# Side-chain swaps in a minibinder against ribosomal RNA large subunit methyltransferase H

Target, bacterial ribosomal RNA large subunit methyltransferase H: MKISIIGVGKTKFDYLNSGIERFVKMIKPMAKIEFIILKEQSSKSNCVELESNMILKSIPKDFRSILLDVKGSRVSSHQFANIISKEKDNGKNICFITGGHLGVSENLKRNVDLKISISDMTFTHQMVRLLLIEQIYRGFSIINNLNYHK

Starting minibinder: GLSPADSREMRREARLYAQSLGERYGPDASPAFQLLARDAARAVGGLLDYEALSDDDRREYDRLLALVERADAGALFRHAREFVDFVDRVLAR

Predicted starting complex, target first:
Amino acid sequence: MKISIIGVGKTKFDYLNSGIERFVKMIKPMAKIEFIILKEQSSKSNCVELESNMILKSIPKDFRSILLDVKGSRVSSHQFANIISKEKDNGKNICFITGGHLGVSENLKRNVDLKISISDMTFTHQMVRLLLIEQIYRGFSIINNLNYHK
Amino acid sequence: GLSPADSREMRREARLYAQSLGERYGPDASPAFQLLARDAARAVGGLLDYEALSDDDRREYDRLLALVERADAGALFRHAREFVDFVDRVLAR
């Protein structure tokens, strides 16, 4: 199974990158993780539309697209694991999408397959990337009965 | 070394992580989030030139960082926030 993660803007601080890499290493036996990090357009008046169009063009062909949005459907860790398991059983790959600092366009929201929320709290776009990779590992830990989720 | 703007951003992000993770998870925070809070605190502490600190500031630095390193999940995020606040106060002088 391949999982792509689209984000906007580089993860700036080394401690965040180290945390992400740690989870990627733990996921490696169970799935191939690919990050697609798009350039921030925050200096432009239409940055949200530009970034969202770049995201749409970057979604790999035939991948299930899932947008992380605080207003999306709230999912528990077991529900998150079920999403991954269902797509894996159907031979589908997943593309998770996180927006930039200012969010994403309504056009992008309408053109993804699913919109979910993994937390009720607002986090920076860099921290959301770390929360997502941890949740992916937690999902696989549930699927494979690893002693990580309690 | 980070620019002054990046230094401020890193401290703000670390404070936000400690506050948000503490409020959301507290004692139930996963080992990964606990490690993140400790790593963020260490990174923020590295913004100070330890050898240039006064004796009083070095003692407080060591005391607060030890609290972060030894805390269980129930206290970790509070101590992480306290340490970030200390670093902010030193850098503001």

All structures and binding outcomes here are computed predictions, not measurements.

(1) The first design carries L16A/A32P/L35A/L36F. Binder L16, in helix 1, has no steady target contact; in helix 2, A32 touches target F23, L35 touches R22, and L36 touches Y15 and L130. The predicted outcome for target engagement is an improvement, and this design becomes the parent. P32 adds target M26, F36 adds target L16, and A35 still meets R22. Fuller coverage of nonpolar surface may explain the gain, though no swap is isolated.

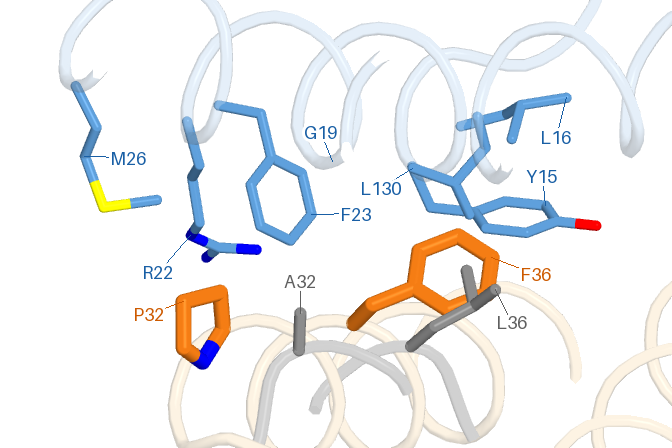
L36F and A32P near target Y15, L16, F23 and M26, with old side chains gray, new ones orange and target residues blue. Only one of the repeated predictions is pictured each time, with dashes for its possible hydrogen bonds; the text counts only contacts that most of the models share.

(2) In E13F/P32S, the outgoing E13 in helix 1 only grazes target F13, Y15 and T124, while P32 rests against F23 and M26. Compared with the parent, the pair produces far looser predicted binding. No reliable bound arrangement emerges, so contacts cannot show which swap is responsible.

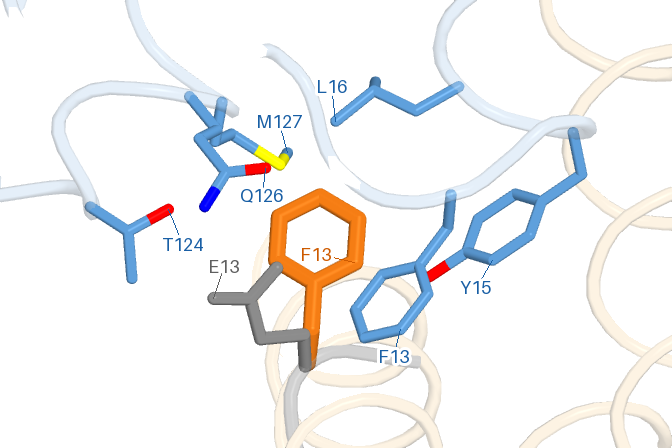
E13F laid onto the parent's pose, near target F13, Y15 and T124.

(3) L21T/R24K changes helix 1, where L21 brushes target L131 and R24 hydrogen-bonds to the backbone of I118. The model favors this design strongly, making it the new parent. T21 has no steady contact, and K24 keeps the backbone bond while lying near the like charge of target R74. The binder shifts, and its E13 gains a hydrogen bond to the backbone of target T124. This reseating may matter more than either new side chain's own contacts.

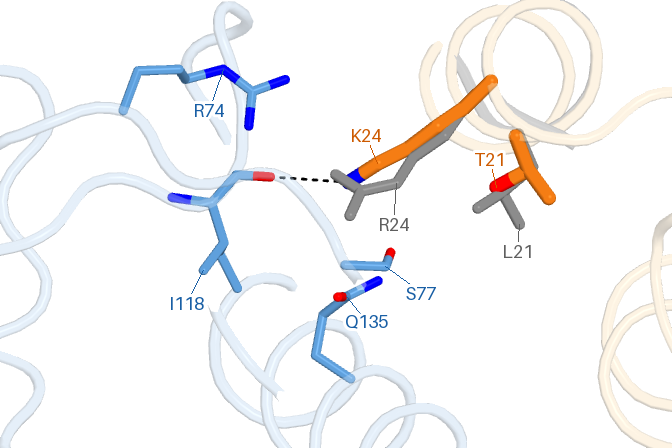
R24K and L21T near target R74 and I118, with the old binder laid onto the new pose.

(4) E13D shortens a binder side chain that hydrogen-bonds to both the backbone and side chain of target T124 and touches M127. The predicted outcome is an improvement, and the swap is carried forward. D13 keeps these interactions, while binder Q19 and S20 gain target M121 and F36 gains M127. The shorter carboxylate probably lets the helices settle closer without giving up its anchor.

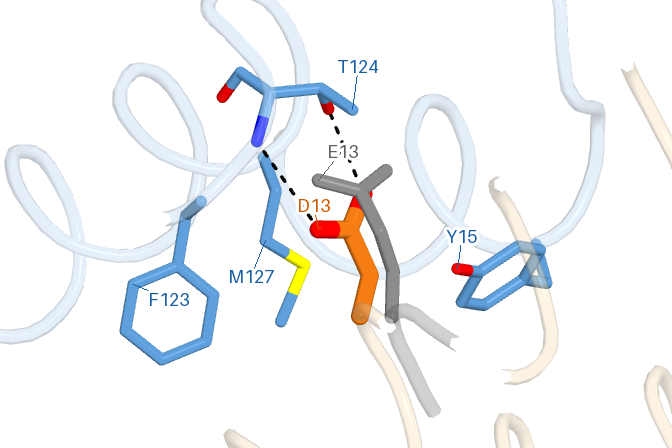
E13D beside target T124 and M127.

(5) F36L replaces the binder ring that lies against target Y15, L16, G19, M127 and L130. Against the parent, it produces much looser modelled binding. L36 reaches only L130. Leucine is also hydrophobic, so the loss suggests that this patch needs the size and broad face of phenylalanine.

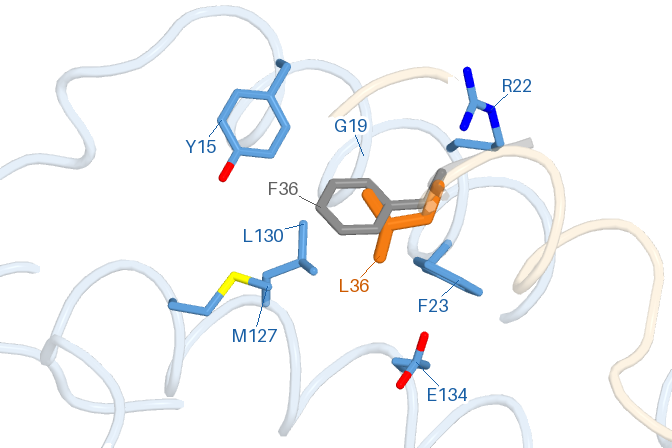
F36L near target Y15, G19, M127 and L130.

(6) D6Q/E9I/A35L/A43V alters both helices. Binder D6 and E9 form salt bridges with target K12 and touch F13 and T124, respectively; A35 meets R22, and A43 meets Y15. This is likely a far poorer binder than the parent, and the model cannot place it with confidence. Removing both acidic partners of K12 is a plausible cause, but the alanine swaps may contribute.

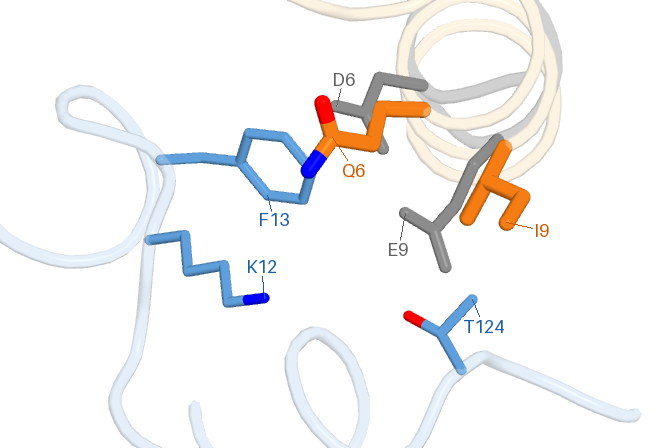
E9I and D6Q near target K12, F13 and T124.

(7) D13H/F33A replaces the binder's anchor to target T124 and a helix 2 ring that contacts F23, E134, Y137 and R138. The predicted result is a loss. H13 bonds to the T124 side chain but not its backbone, and A33 merely skims F23 and E134. Either the weakened anchor or the missing ring could account for it.

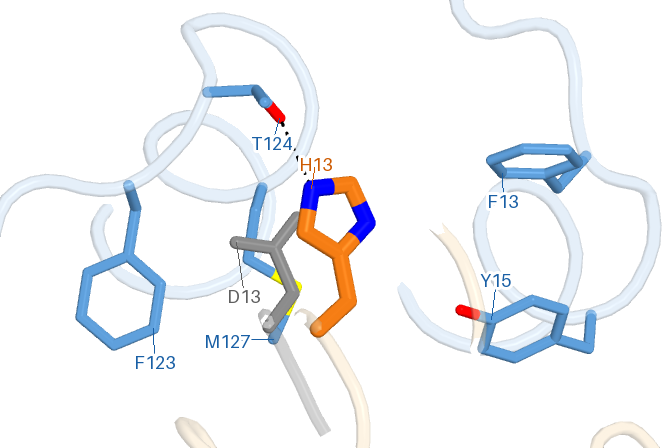
D13H beside target T124 and M127.

(8) In M10I/Q19V/A35D/A43W, the original binder residues touch target F13 and Y15 (M10), M121 (Q19), R22 (A35) and Y15 (A43). Together the swaps produce looser predicted binding. I10 and V19 keep their partners and W43 spreads onto target F13 and D14, but D35 forms no salt bridge with R22, and binder E9 loses its bridge to K12. The added bulk apparently does not compensate.

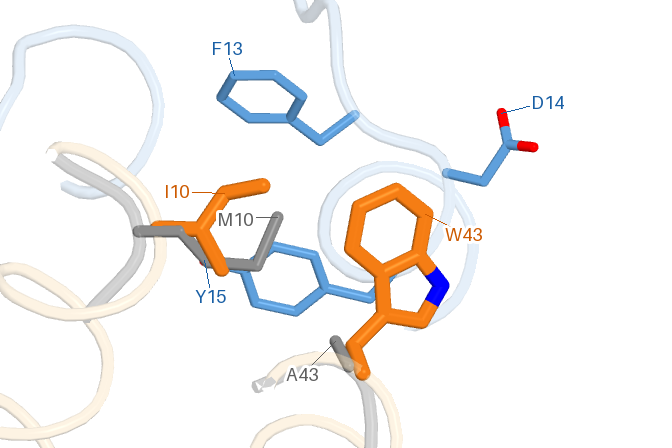
M10I and A43W near target F13, D14 and Y15.

(9) D13N/A40N puts amides in place of the aspartate bonded to target T124 and a helix 2 alanine facing Y15. The design is likely a much poorer binder than the parent. N40 still touches Y15, but N13 retains only M127, with no hydrogen bond to T124. Asparagine matches aspartate in size, which points to a role for the carboxylate, although A40N may share the blame.

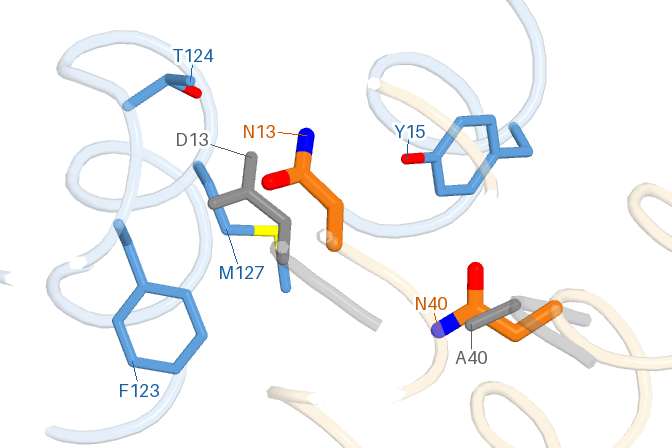
D13N and A40N near target Y15, T124 and M127.

(10) D39P replaces the helix 2 residue that forms a salt bridge with target R22. The computed effect on engagement is a large loss. P39 only grazes target Y15, and binder Y17 loses its contacts with L131 and E134. Proline removes the charge and lacks the backbone NH that a helix uses for hydrogen bonding, so both lost pairing and distortion may contribute.

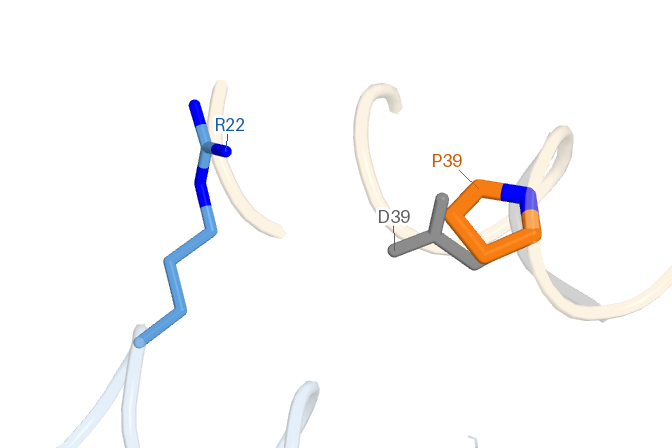
D39P beside target R22.

(11) E9F exchanges a binder glutamate that pairs with target K12 and touches T124. Relative to the parent, it produces far looser predicted binding. No dependable complex is obtained. With this swap made alone, as with the isoleucine in design 6, a nonpolar side chain seems a poor substitute for the acid beside K12.

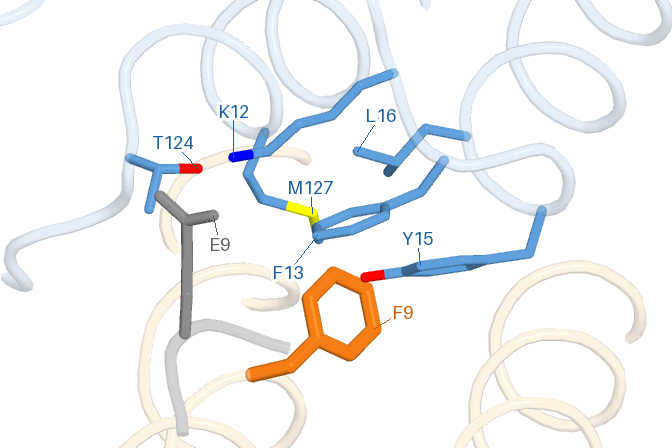
E9F laid onto the parent's pose, near target K12 and T124.

(12) M10R/R12H changes helix 1, where M10 lies against target F13 and Y15 and R12 has no steady partner. This is likely a far poorer binder than the parent. H12 gains a hydrogen bond to the backbone of target T122, but R10 loses F13, and binder E9 loses its bridge to K12. A charged side chain may suit this aromatic patch less well than methionine.

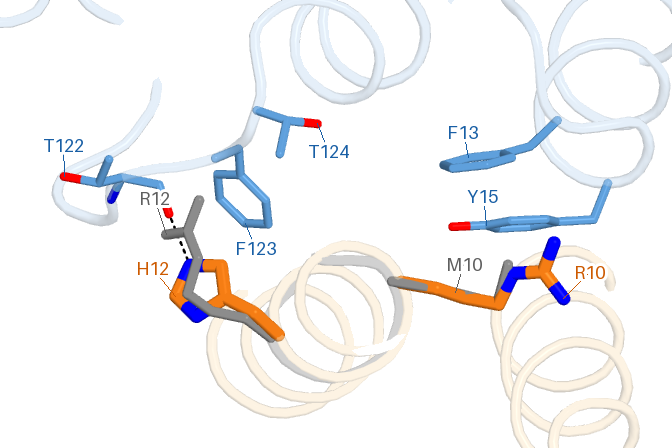
M10R and R12H near target F13, Y15 and T122.

(13) E9F/R12L/F33Y/F36W replaces the binder glutamate paired with target K12, an arginine without steady contacts, and the rings facing the target's F23 and Y15 patches. The predicted outcome is a large loss, and the binder's placement is uncertain. E9F alone does the same, so little can be inferred about the larger aromatics.

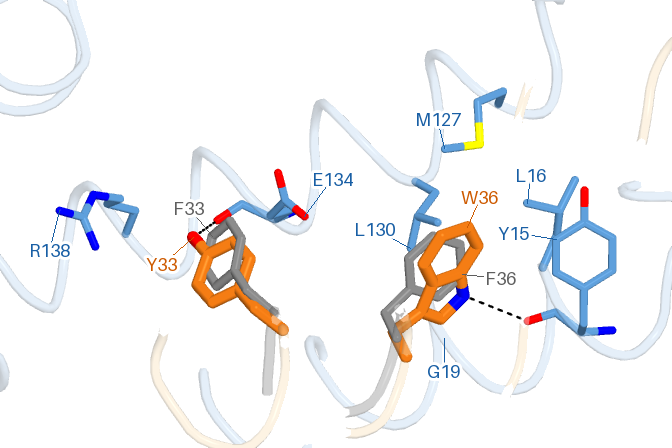
F36W and F33Y near target Y15, L130, E134 and R138.

(14) D13Q lengthens and neutralizes the binder residue anchored to target T124. It produces looser predicted binding than the parent. Q13 keeps the backbone hydrogen bond and adds contact with target F123, but loses the bond to the T124 side chain. The contacts of binder Q19 with M121 and F36 with M127, both gained with E13D, disappear. A short acid again seems the best fit.

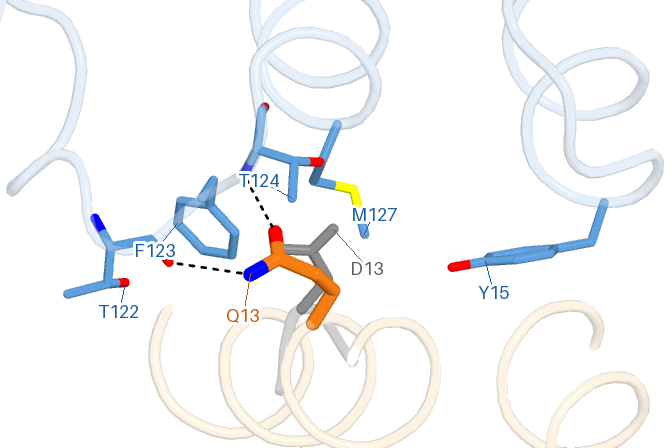
D13Q near target F123, T124 and M127.

(15) M10E/P32I replaces binder M10, against target F13 and Y15, and P32, against F23, M26 and Y137. The design is likely a much poorer binder than the parent. E10 keeps both aromatic neighbors, I32 trades Y137 for Y148, and binder E9 loses its bridge to K12. As in design 12, charge at position 10 may be unwelcome, though neither design isolates it.

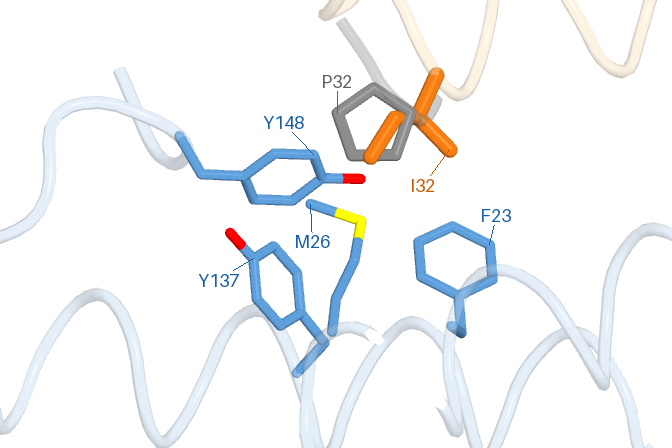
P32I near target F23, M26, Y137 and Y148.

(16) K24D/F36L reverses the binder charge near target R74 and replaces the ring spanning Y15, L16, G19, M127 and L130. The predicted outcome is a large loss. D24 finds no steady partner, and L36 retains only Y15 and L130. Since F36L is very costly alone, the effect of the charge reversal remains unresolved.

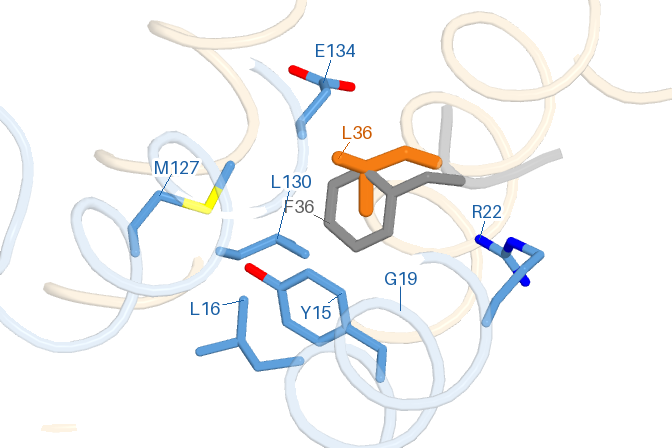
F36L near target Y15, L16, G19, M127 and L130.

The best design overall is design 4, which carries E13D/L16A/L21T/R24K/A32P/L35A/L36F. Its interface is modelled with confidence, and it is predicted to bind far better than the start.

Final minibinder: GLSPADSREMRRDARAYAQSTGEKYGPDASPPFQAFARDAARAVGGLLDYEALSDDDRREYDRLLALVERADAGALFRHAREFVDFVDRVLAR

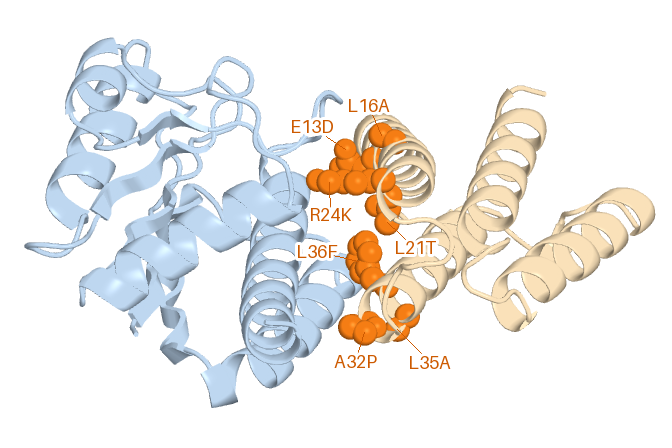
The final complex, with the target pale blue, the binder pale orange and side chains that differ from the start as orange spheres.

The predictions favor a binder that combines nonpolar packing with well-placed acids. Single swaps support phenylalanine at binder position 36 against target Y15, M127 and L130, aspartate at 13 bonded to T124, and glutamate at 9 paired with K12. They also favor aspartate over proline at 39, opposite R22. Combined swaps give weaker support to binder D6 beside target K12, M10 against F13 and Y15, P32 against F23 and M26, F33 against F23 and Y137, and the T21/K24 pair. Binder Y17 and Y25 hydrogen-bond to the target but are never varied. The predictions argue against neutralizing these acids, lengthening residue 13, shrinking residue 36, placing proline at 39 and, more tentatively, putting a charge at position 10.